Minibinder variants against a bacterial dTTP/UTP pyrophosphatase

The starting design is a 63-residue minibinder modelled against a bacterial dTTP/UTP pyrophosphatase. Every structure and outcome here is a computed prediction, with no binding measurement behind it.

Target sequence: MTLYLASTSPRRRELLAQTDIKFSTLDVAVDESLRGKELPTAYVERLAKEKAEAGFKSVQDDEGAIVLAADTIVVLEEDILGKPSDQSQAGQMLRALSGRSHTVMTAFAIKTKEQIRVQRVNTTVFFRSITSKEIDWYWHTGEQQDKAGGYGIQSKGGVFVSAISGSYSAVVGLPLAEVVTALQSLGVFPEPA

Starting binder sequence: MKFSEEQLEFAREFKKESEKGPNVYIMRPLPNGNVRVRLEESGVEVEMTEEEYEKVVEKVEKQ

In silico complex, binder last:
Amino acid sequence: MTLYLASTSPRRRELLAQTDIKFSTLDVAVDESLRGKELPTAYVERLAKEKAEAGFKSVQDDEGAIVLAADTIVVLEEDILGKPSDQSQAGQMLRALSGRSHTVMTAFAIKTKEQIRVQRVNTTVFFRSITSKEIDWYWHTGEQQDKAGGYGIQSKGGVFVSAISGSYSAVVGLPLAEVVTALQSLGVFPEPA
Amino acid sequence: MKFSEEQLEFAREFKKESEKGPNVYIMRPLPNGNVRVRLEESGVEVEMTEEEYEKVVEKVEKQ
């Protein structure tokens, strides 16, 4: 059996590597447009599923292929905060999150020849109040553009997070406890040193 | 929209599990081209086409 991570995210690759589970990576791209009035929960689950399915097509000649994919969104009061397109939008996102809690939703999907498993993990993230100077500073770090909600907990954006309730690794991009449990049910284990 | 009673039961349980989180489901393709979808927490399981599945999920989203 061969595990493939269908992701272009360096964060997800680094997270999965921490498990000592052996894997190869696949680049995937899917249409990430929302469908009508799709709820954030349905959206994130659908994208994880579609990415895993797309990855599986590229390795379907591997009879033992297991494909893991994930998607992560930041949700404030049922609104999805995507990746900021510019400095104005990035600042708007931080102002909206400032001094409040929000939900980070990560879904993952595991596709085999026989089935696809889809699972979603929600984490509540608490922000302290953020000043206008901090918003300006954070934009100029250059780390906001590729992150849902315009921040990353793992790096400099971690200075805004006062608490979480849930899974830290899910907030980064891949819920390791849940992923490892699901992979073990398929006979995929860490390789001992 | 015309859903079977099984599909309506699935839709109700899917909505409940999605709102509570975590939502865990397993989808298996069948030889006849349908999919069998099982909700892990409730154990509710239904066979339908993939198109029917998408419409059932869409109905839940409109509520």

The binder's first strand pairs with a target strand, the backbones of binder N23, Y25 and M27 hydrogen bonding to those of target R120, V118 and I116. Binder V24, I26 and R28 lie over target Q115, R117 and Q119, and binder E40 forms a salt bridge with R117. On the strand's other face, binder N23 and M27 reach E45 and K49 on a target helix. The binder's second helix puts E50 and E61 near like charges, target E53 and E38. Each candidate is made from the best design so far, the incumbent, and compared with it. All mutations are in the binder.

Candidate 1 is N23Y/R28L, both on the first strand. N23 hydrogen bonds to target E45, and R28 to target Q115. The pair ranks far worse than the start. The binder can no longer be placed reliably, possibly because both polar contacts are disturbed at once.

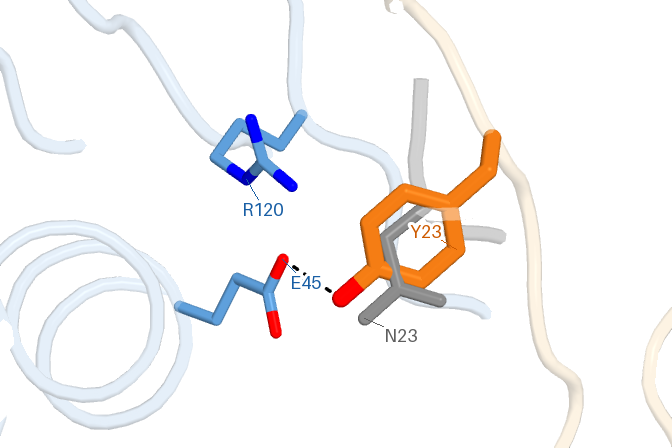
N23Y beside target E45 and R120, with the old side chain gray, the new one orange and target residues blue. Only one of the repeated predictions is pictured each time, with dashes for its possible hydrogen bonds; the discussion ignores those that don't recur across predictions.

Candidate 2 is E17A/G21L/E54H. E17 in the first helix and G21 in the following loop only graze target R120, while E54 in the second helix has no lasting contact. The set is expected to hurt. No dependable pose emerges, and the old contacts do not explain why, though the loop may favor glycine's flexibility.

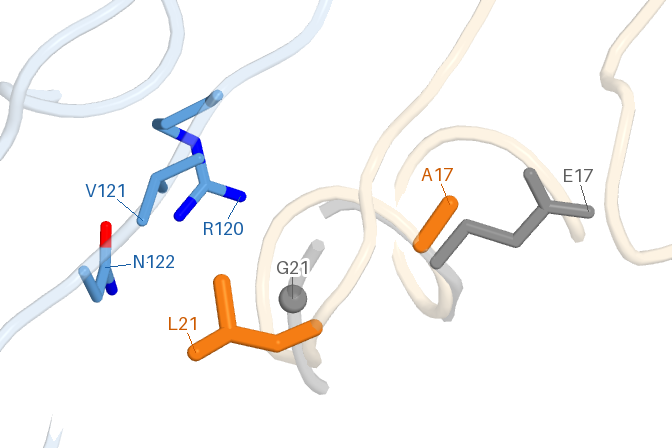
G21L and E17A with target R120, V121 and N122.

Candidate 3, N23E/Y25H, changes the asparagine that bonds to target E45 and the tyrosine that rests on target V118. It ranks far worse, and its placement is uncertain. A glutamate would plausibly repel E45, and histidine offers V118 less nonpolar surface.

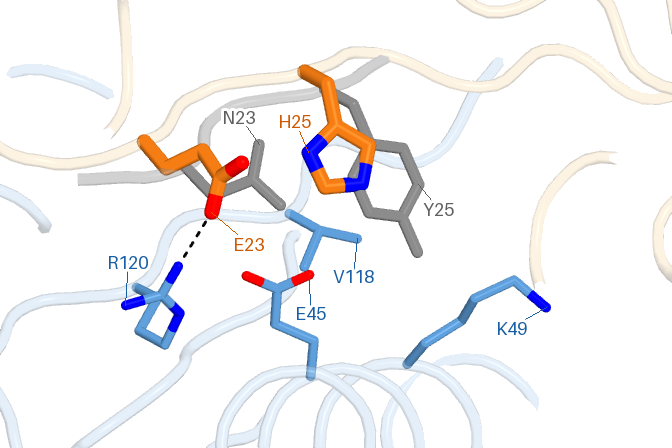
N23E and Y25H with target E45, K49, V118 and R120.

Candidate 4 is N23M/I26Q. Besides the partner of target E45, it replaces an isoleucine lying against target Q115 and R117. This is expected to hurt greatly. The complex has no well-defined arrangement, perhaps because methionine cannot donate a hydrogen bond to E45 and glutamine favors a strand less than isoleucine does.

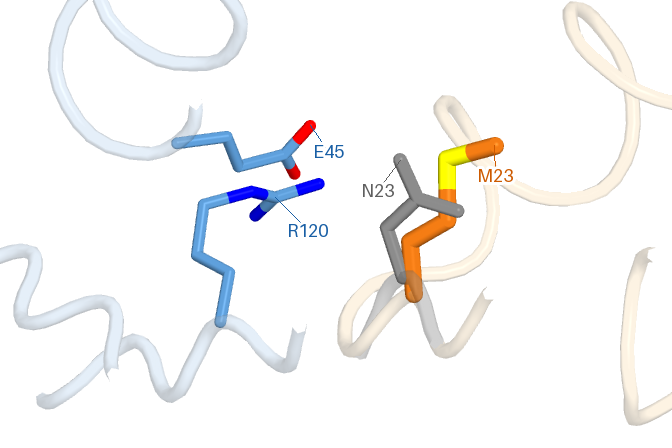
N23M near target E45 and R120.

Candidate 5 is F14Y/P22Q/N23L. F14 in the first helix brushes target E45, P22 at the start of the strand brushes target R120, and N23 bonds to E45. It ranks far better and becomes the incumbent. Y14 takes over the bond to E45, L23 keeps the backbone pairing, and Q22 meets target V121 and hydrogen bonds to target E178. Binder G21 now pairs with target N122, binder E54 forms a salt bridge with target R35, and binder E61 trades its closeness to target E38 for packing on L39, although binder S18 loses its bond to target T41. Removing proline may let the strand pairing extend, but no mutation can be credited alone.

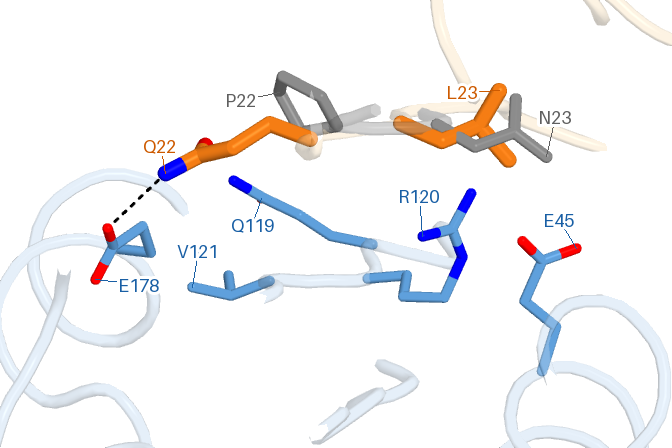
N23L and P22Q with target E45, Q119, R120, V121 and E178.

Candidate 6 is S18D/R28E. In the incumbent, S18 on the first helix hydrogen bonds to target R120, and R28 leans on target Q115. The ranking is far worse, with no trustworthy pose. Aspartate might seem a good match for R120, so the old contacts give no clear explanation.

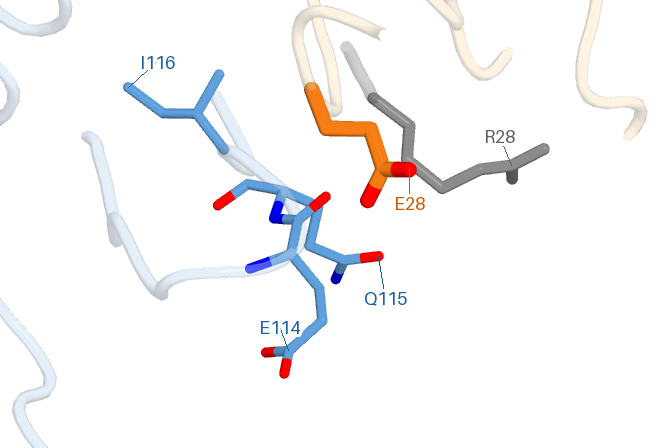
R28E laid onto the earlier design's pose, with target E114, Q115 and I116.

Candidate 7 is V24T/E61Q. V24 sits against target R117 and Q119, while E61 touches target L39 and hydrogen bonds to target T41. The pair is expected to help and is carried forward. T24 keeps valine's contacts, and Q61 keeps L39 without the T41 bond. Threonine's similar shape with added polarity may suit these polar neighbors, and glutamine removes a negative charge from the vicinity of target E38.

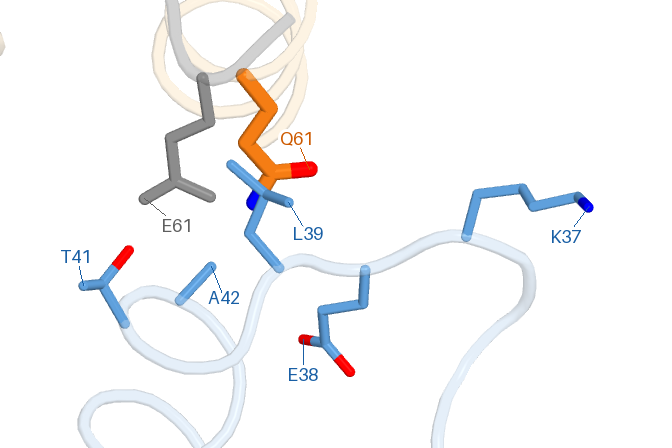
E61Q with target K37, E38, L39, T41 and A42.

Candidate 8 is M27V/Q61I. The M27 side chain lies along target K49, and Q61 against target L39. It ranks worse. V27 keeps the backbone pairing but packs against target I116 instead of K49, and I61 still meets L39. Binder R28 leaves target Q115, while binder Y25 gains a bond to target E45. Valine's shorter reach may be part of the cost.

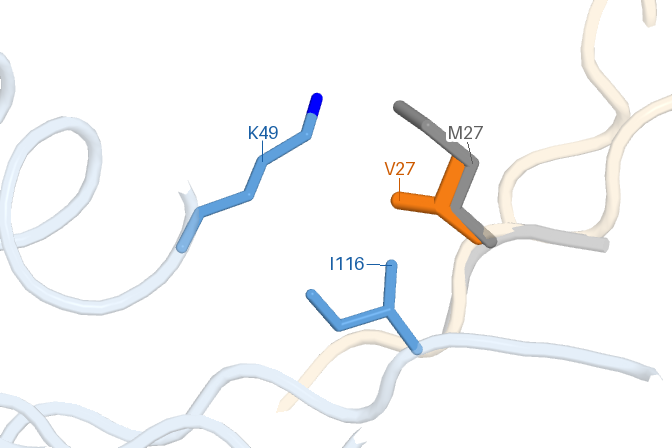
M27V with target K49 and I116.

Candidate 9, Y25R/E40P, replaces the tyrosine on target V118 and the loop glutamate paired with target R117. Together they are expected to hurt substantially. R25 retains V118 and gains a salt bridge to target E45, but P40 makes no stable contact and binder E50 loses a salt bridge to target K49. The lost charge pairs, or strain from proline, probably outweigh the gain.

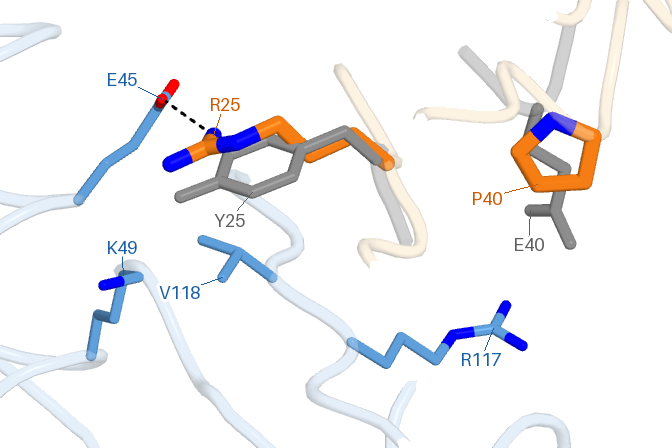
Y25R and E40P with target E45, K49, R117 and V118.

Candidate 10 is Q22N/I26M/E50R. Q22 contacts target V121, I26 covers target Q115 and R117, and E50 pairs with target K49 while close to target E53. This ranks far worse. N22 makes only glancing contact, M26 keeps isoleucine's partners, and R50 finds no steady partner. Relieving repulsion from E53 apparently does not repay the weakened V121 contact and the lost K49 bridge.

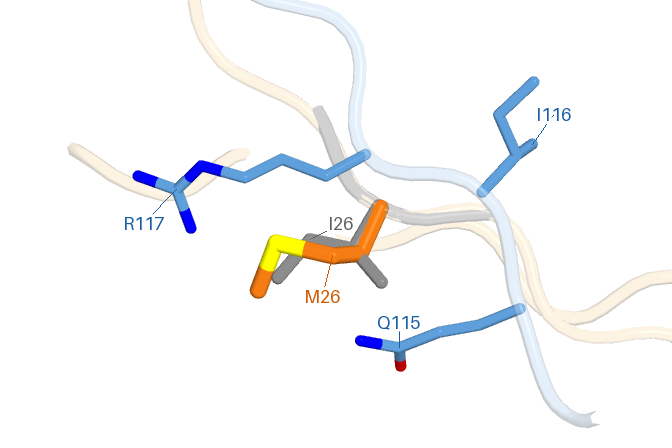
I26M with target Q115, I116 and R117.

Candidate 11 is T24V/M27Y. T24 rests on target R117 and Q119, and M27 on target K49. The combination is expected to hurt considerably. V24 keeps the same neighbors and Y27 touches both K49 and target I116, but binder E50 loses its bridge to K49. The ring may crowd that lysine, although the return to valine could also contribute.

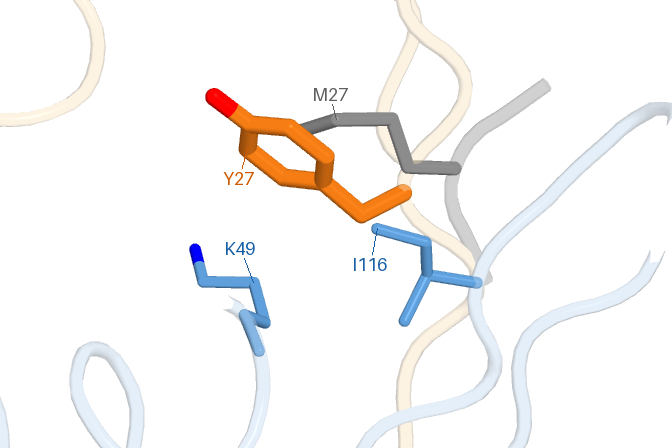
M27Y beside target K49 and I116.

Candidate 12, Q22P/M27F, alters the side chains lying on target V121 and K49. It ranks far worse than the incumbent. F27 packs against K49 and target I116, and binder Y25 gains contact with target E45. However, P22 only skims target R120, and the backbone bond from binder G21 to target N122 disappears. This supports the idea that proline cuts the pairing short.

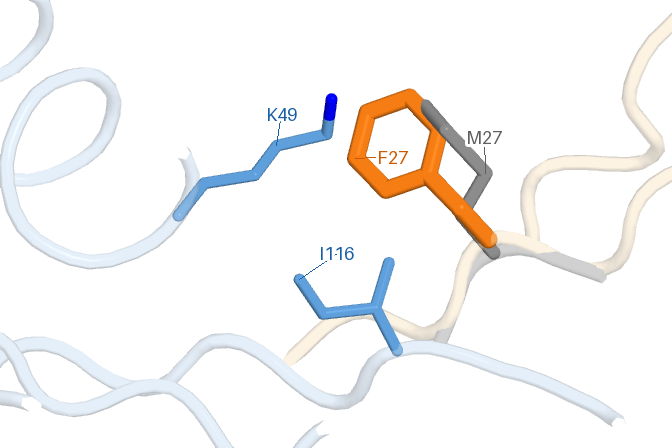
M27F beside target K49 and I116.

Candidate 13 is Y14F/Q22I/R28N. Y14 hydrogen bonds to target E45, Q22 touches target V121, and R28 touches target Q115. These mutations are expected to hurt. F14, lacking the hydroxyl, hardly reaches E45, and I22 gives up V121. N28 bonds to the backbone of target E114, which seems too little to compensate.

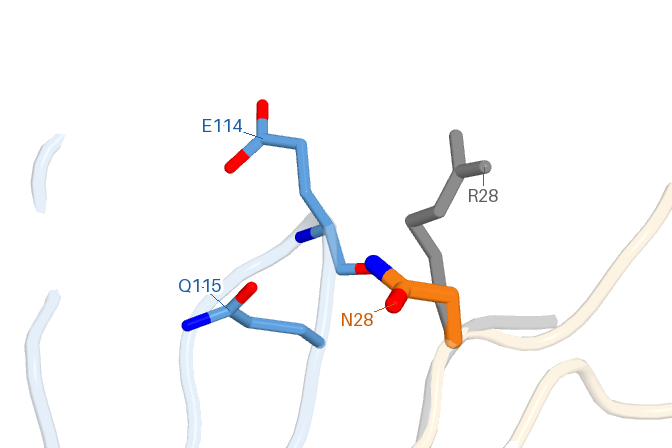
R28N with target E114 and Q115.

Candidate 14 is T24D/M27T/Q61R. T24 contacts target R117 and Q119, M27 target K49, and Q61 target L39. The result ranks worse. D24 forms a salt bridge with R117, T27 keeps only its backbone pairing, and R61 adds target A42. Binder E40 and E50 lose their bridges to R117 and K49, so the aspartate may simply be competing for an arginine that already has a partner.

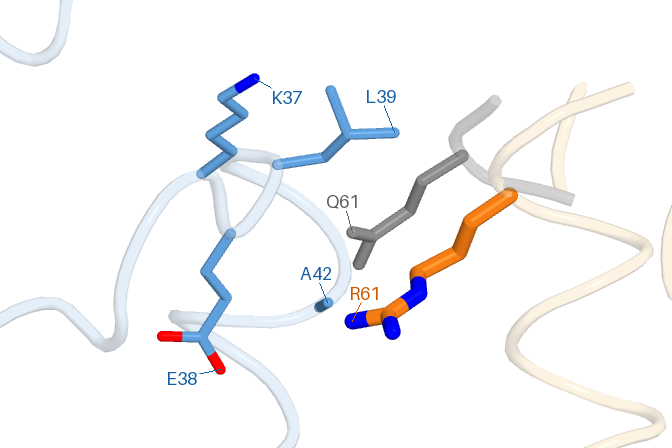
Q61R with target K37, E38, L39 and A42.

Candidate 15 is Y14R/E54N. Y14 hydrogen bonds to target E45, and E54 by now only grazes target R35. The pair is expected to help, making this the new incumbent. R14 forms a salt bridge with E45, N54 has no regular contact, and binder M27 slips off target K49. Charge pairing with E45 is the likeliest reason, though neither mutation is tested alone.

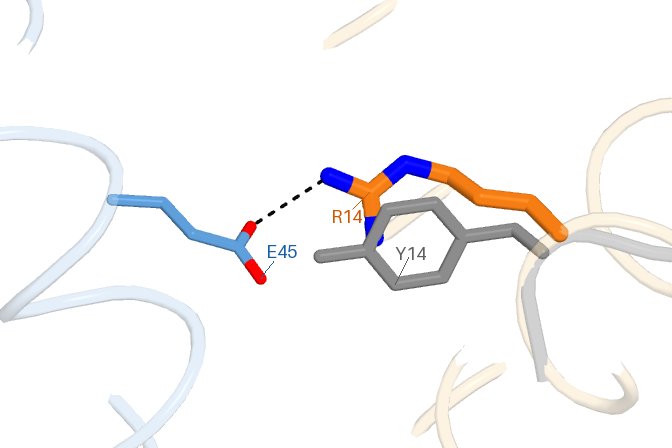
Y14R with target E45.

Candidate 16 is Q22Y/L23S. Q22 lies against target V121, and L23 pairs with target R120 through the backbone. It ranks far worse. S23 preserves that pairing, but Y22 loses V121 and scarcely meets R120. The missing contact may matter, and serine may support the strand less well than leucine.

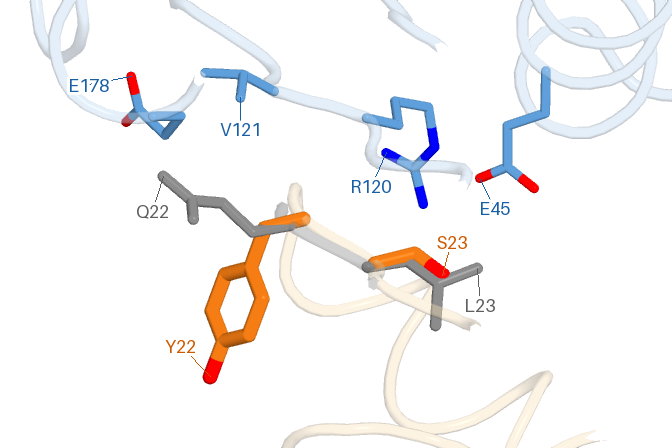
L23S and Q22Y with target E45, R120, V121 and E178.

Candidate 17, I26W/Q61N, changes the isoleucine over target Q115 and R117 and the glutamine on target L39. It is expected to hurt by a wide margin. W26 keeps the same partners, while the shorter N61 nearly loses L39. That loss or an awkward fit of the large ring could be responsible.

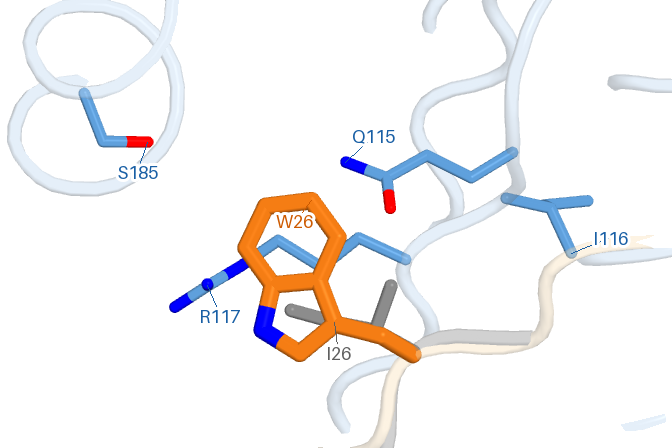
I26W with target Q115, I116, R117 and S185.

Candidate 18 is G21E/M27Q/P29N. G21 and M27 make backbone bonds to target N122 and I116, and P29, further along the strand, lightly touches target E114 and Q115. The ranking is far worse. The backbone bonds survive, Q27 hydrogen bonds to target K49, and N29 stays peripheral. Binder S18 and E50 lose their side-chain links to target R120 and K49, suggesting that the mutations unsettle neighboring contacts.

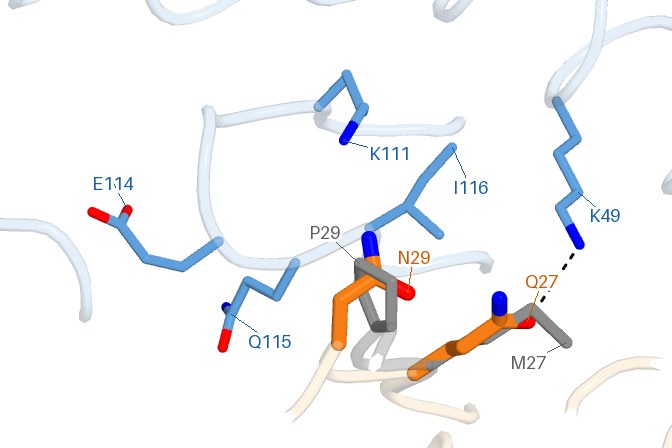
M27Q and P29N with target K49, K111, E114, Q115 and I116.

The best design overall is candidate 15, which builds on candidates 5 and 7. It differs from the start by F14R/P22Q/N23L/V24T/E54N/E61Q, ranks far better, and has a confidently predicted interface.

Final binder sequence: MKFSEEQLEFARERKKESEKGQLTYIMRPLPNGNVRVRLEESGVEVEMTEEEYNKVVEKVQKQ

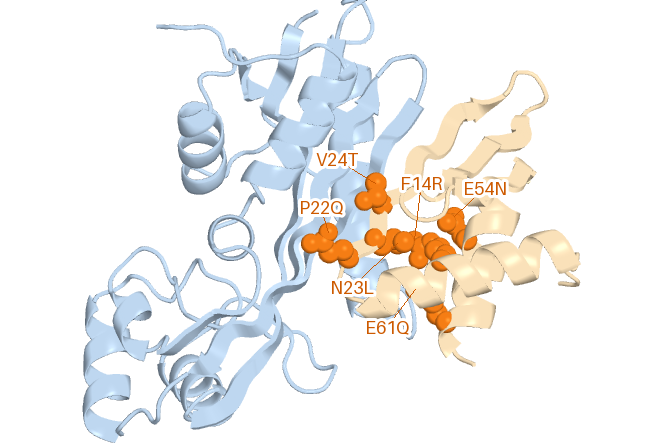
The whole final complex, with the target pale blue, the binder pale orange and side chains that differ from the start as orange spheres.

Against this target, the predictions favor a binder strand whose backbone at positions 21, 23, 25 and 27 pairs with target N122, R120, V118 and I116. Side-chain preferences are inferences, since every candidate combines mutations. The favored binder has glycine at 21, glutamine at 22 to reach target V121, leucine at 23, and tyrosine at 25 over target V118. Compact, branched residues at 24 and 26 and arginine at 28 cover target Q119, R117 and Q115, with a flexible methionine at 27.

Around the strand, the predictions favor a hydrogen bond donor for target E45, best supplied here by arginine at 14, and serine at 18 for target R120. They also favor glutamates at 40 and 50 for target R117 and K49, and a neutral glutamine at 61 against target L39. They disfavor proline at 22, aromatic rings at 26 or 27, short side chains at 27, and leaving E45 without a partner. A new contact that comes at the cost of an existing salt bridge is best avoided, as such candidates consistently rank worse.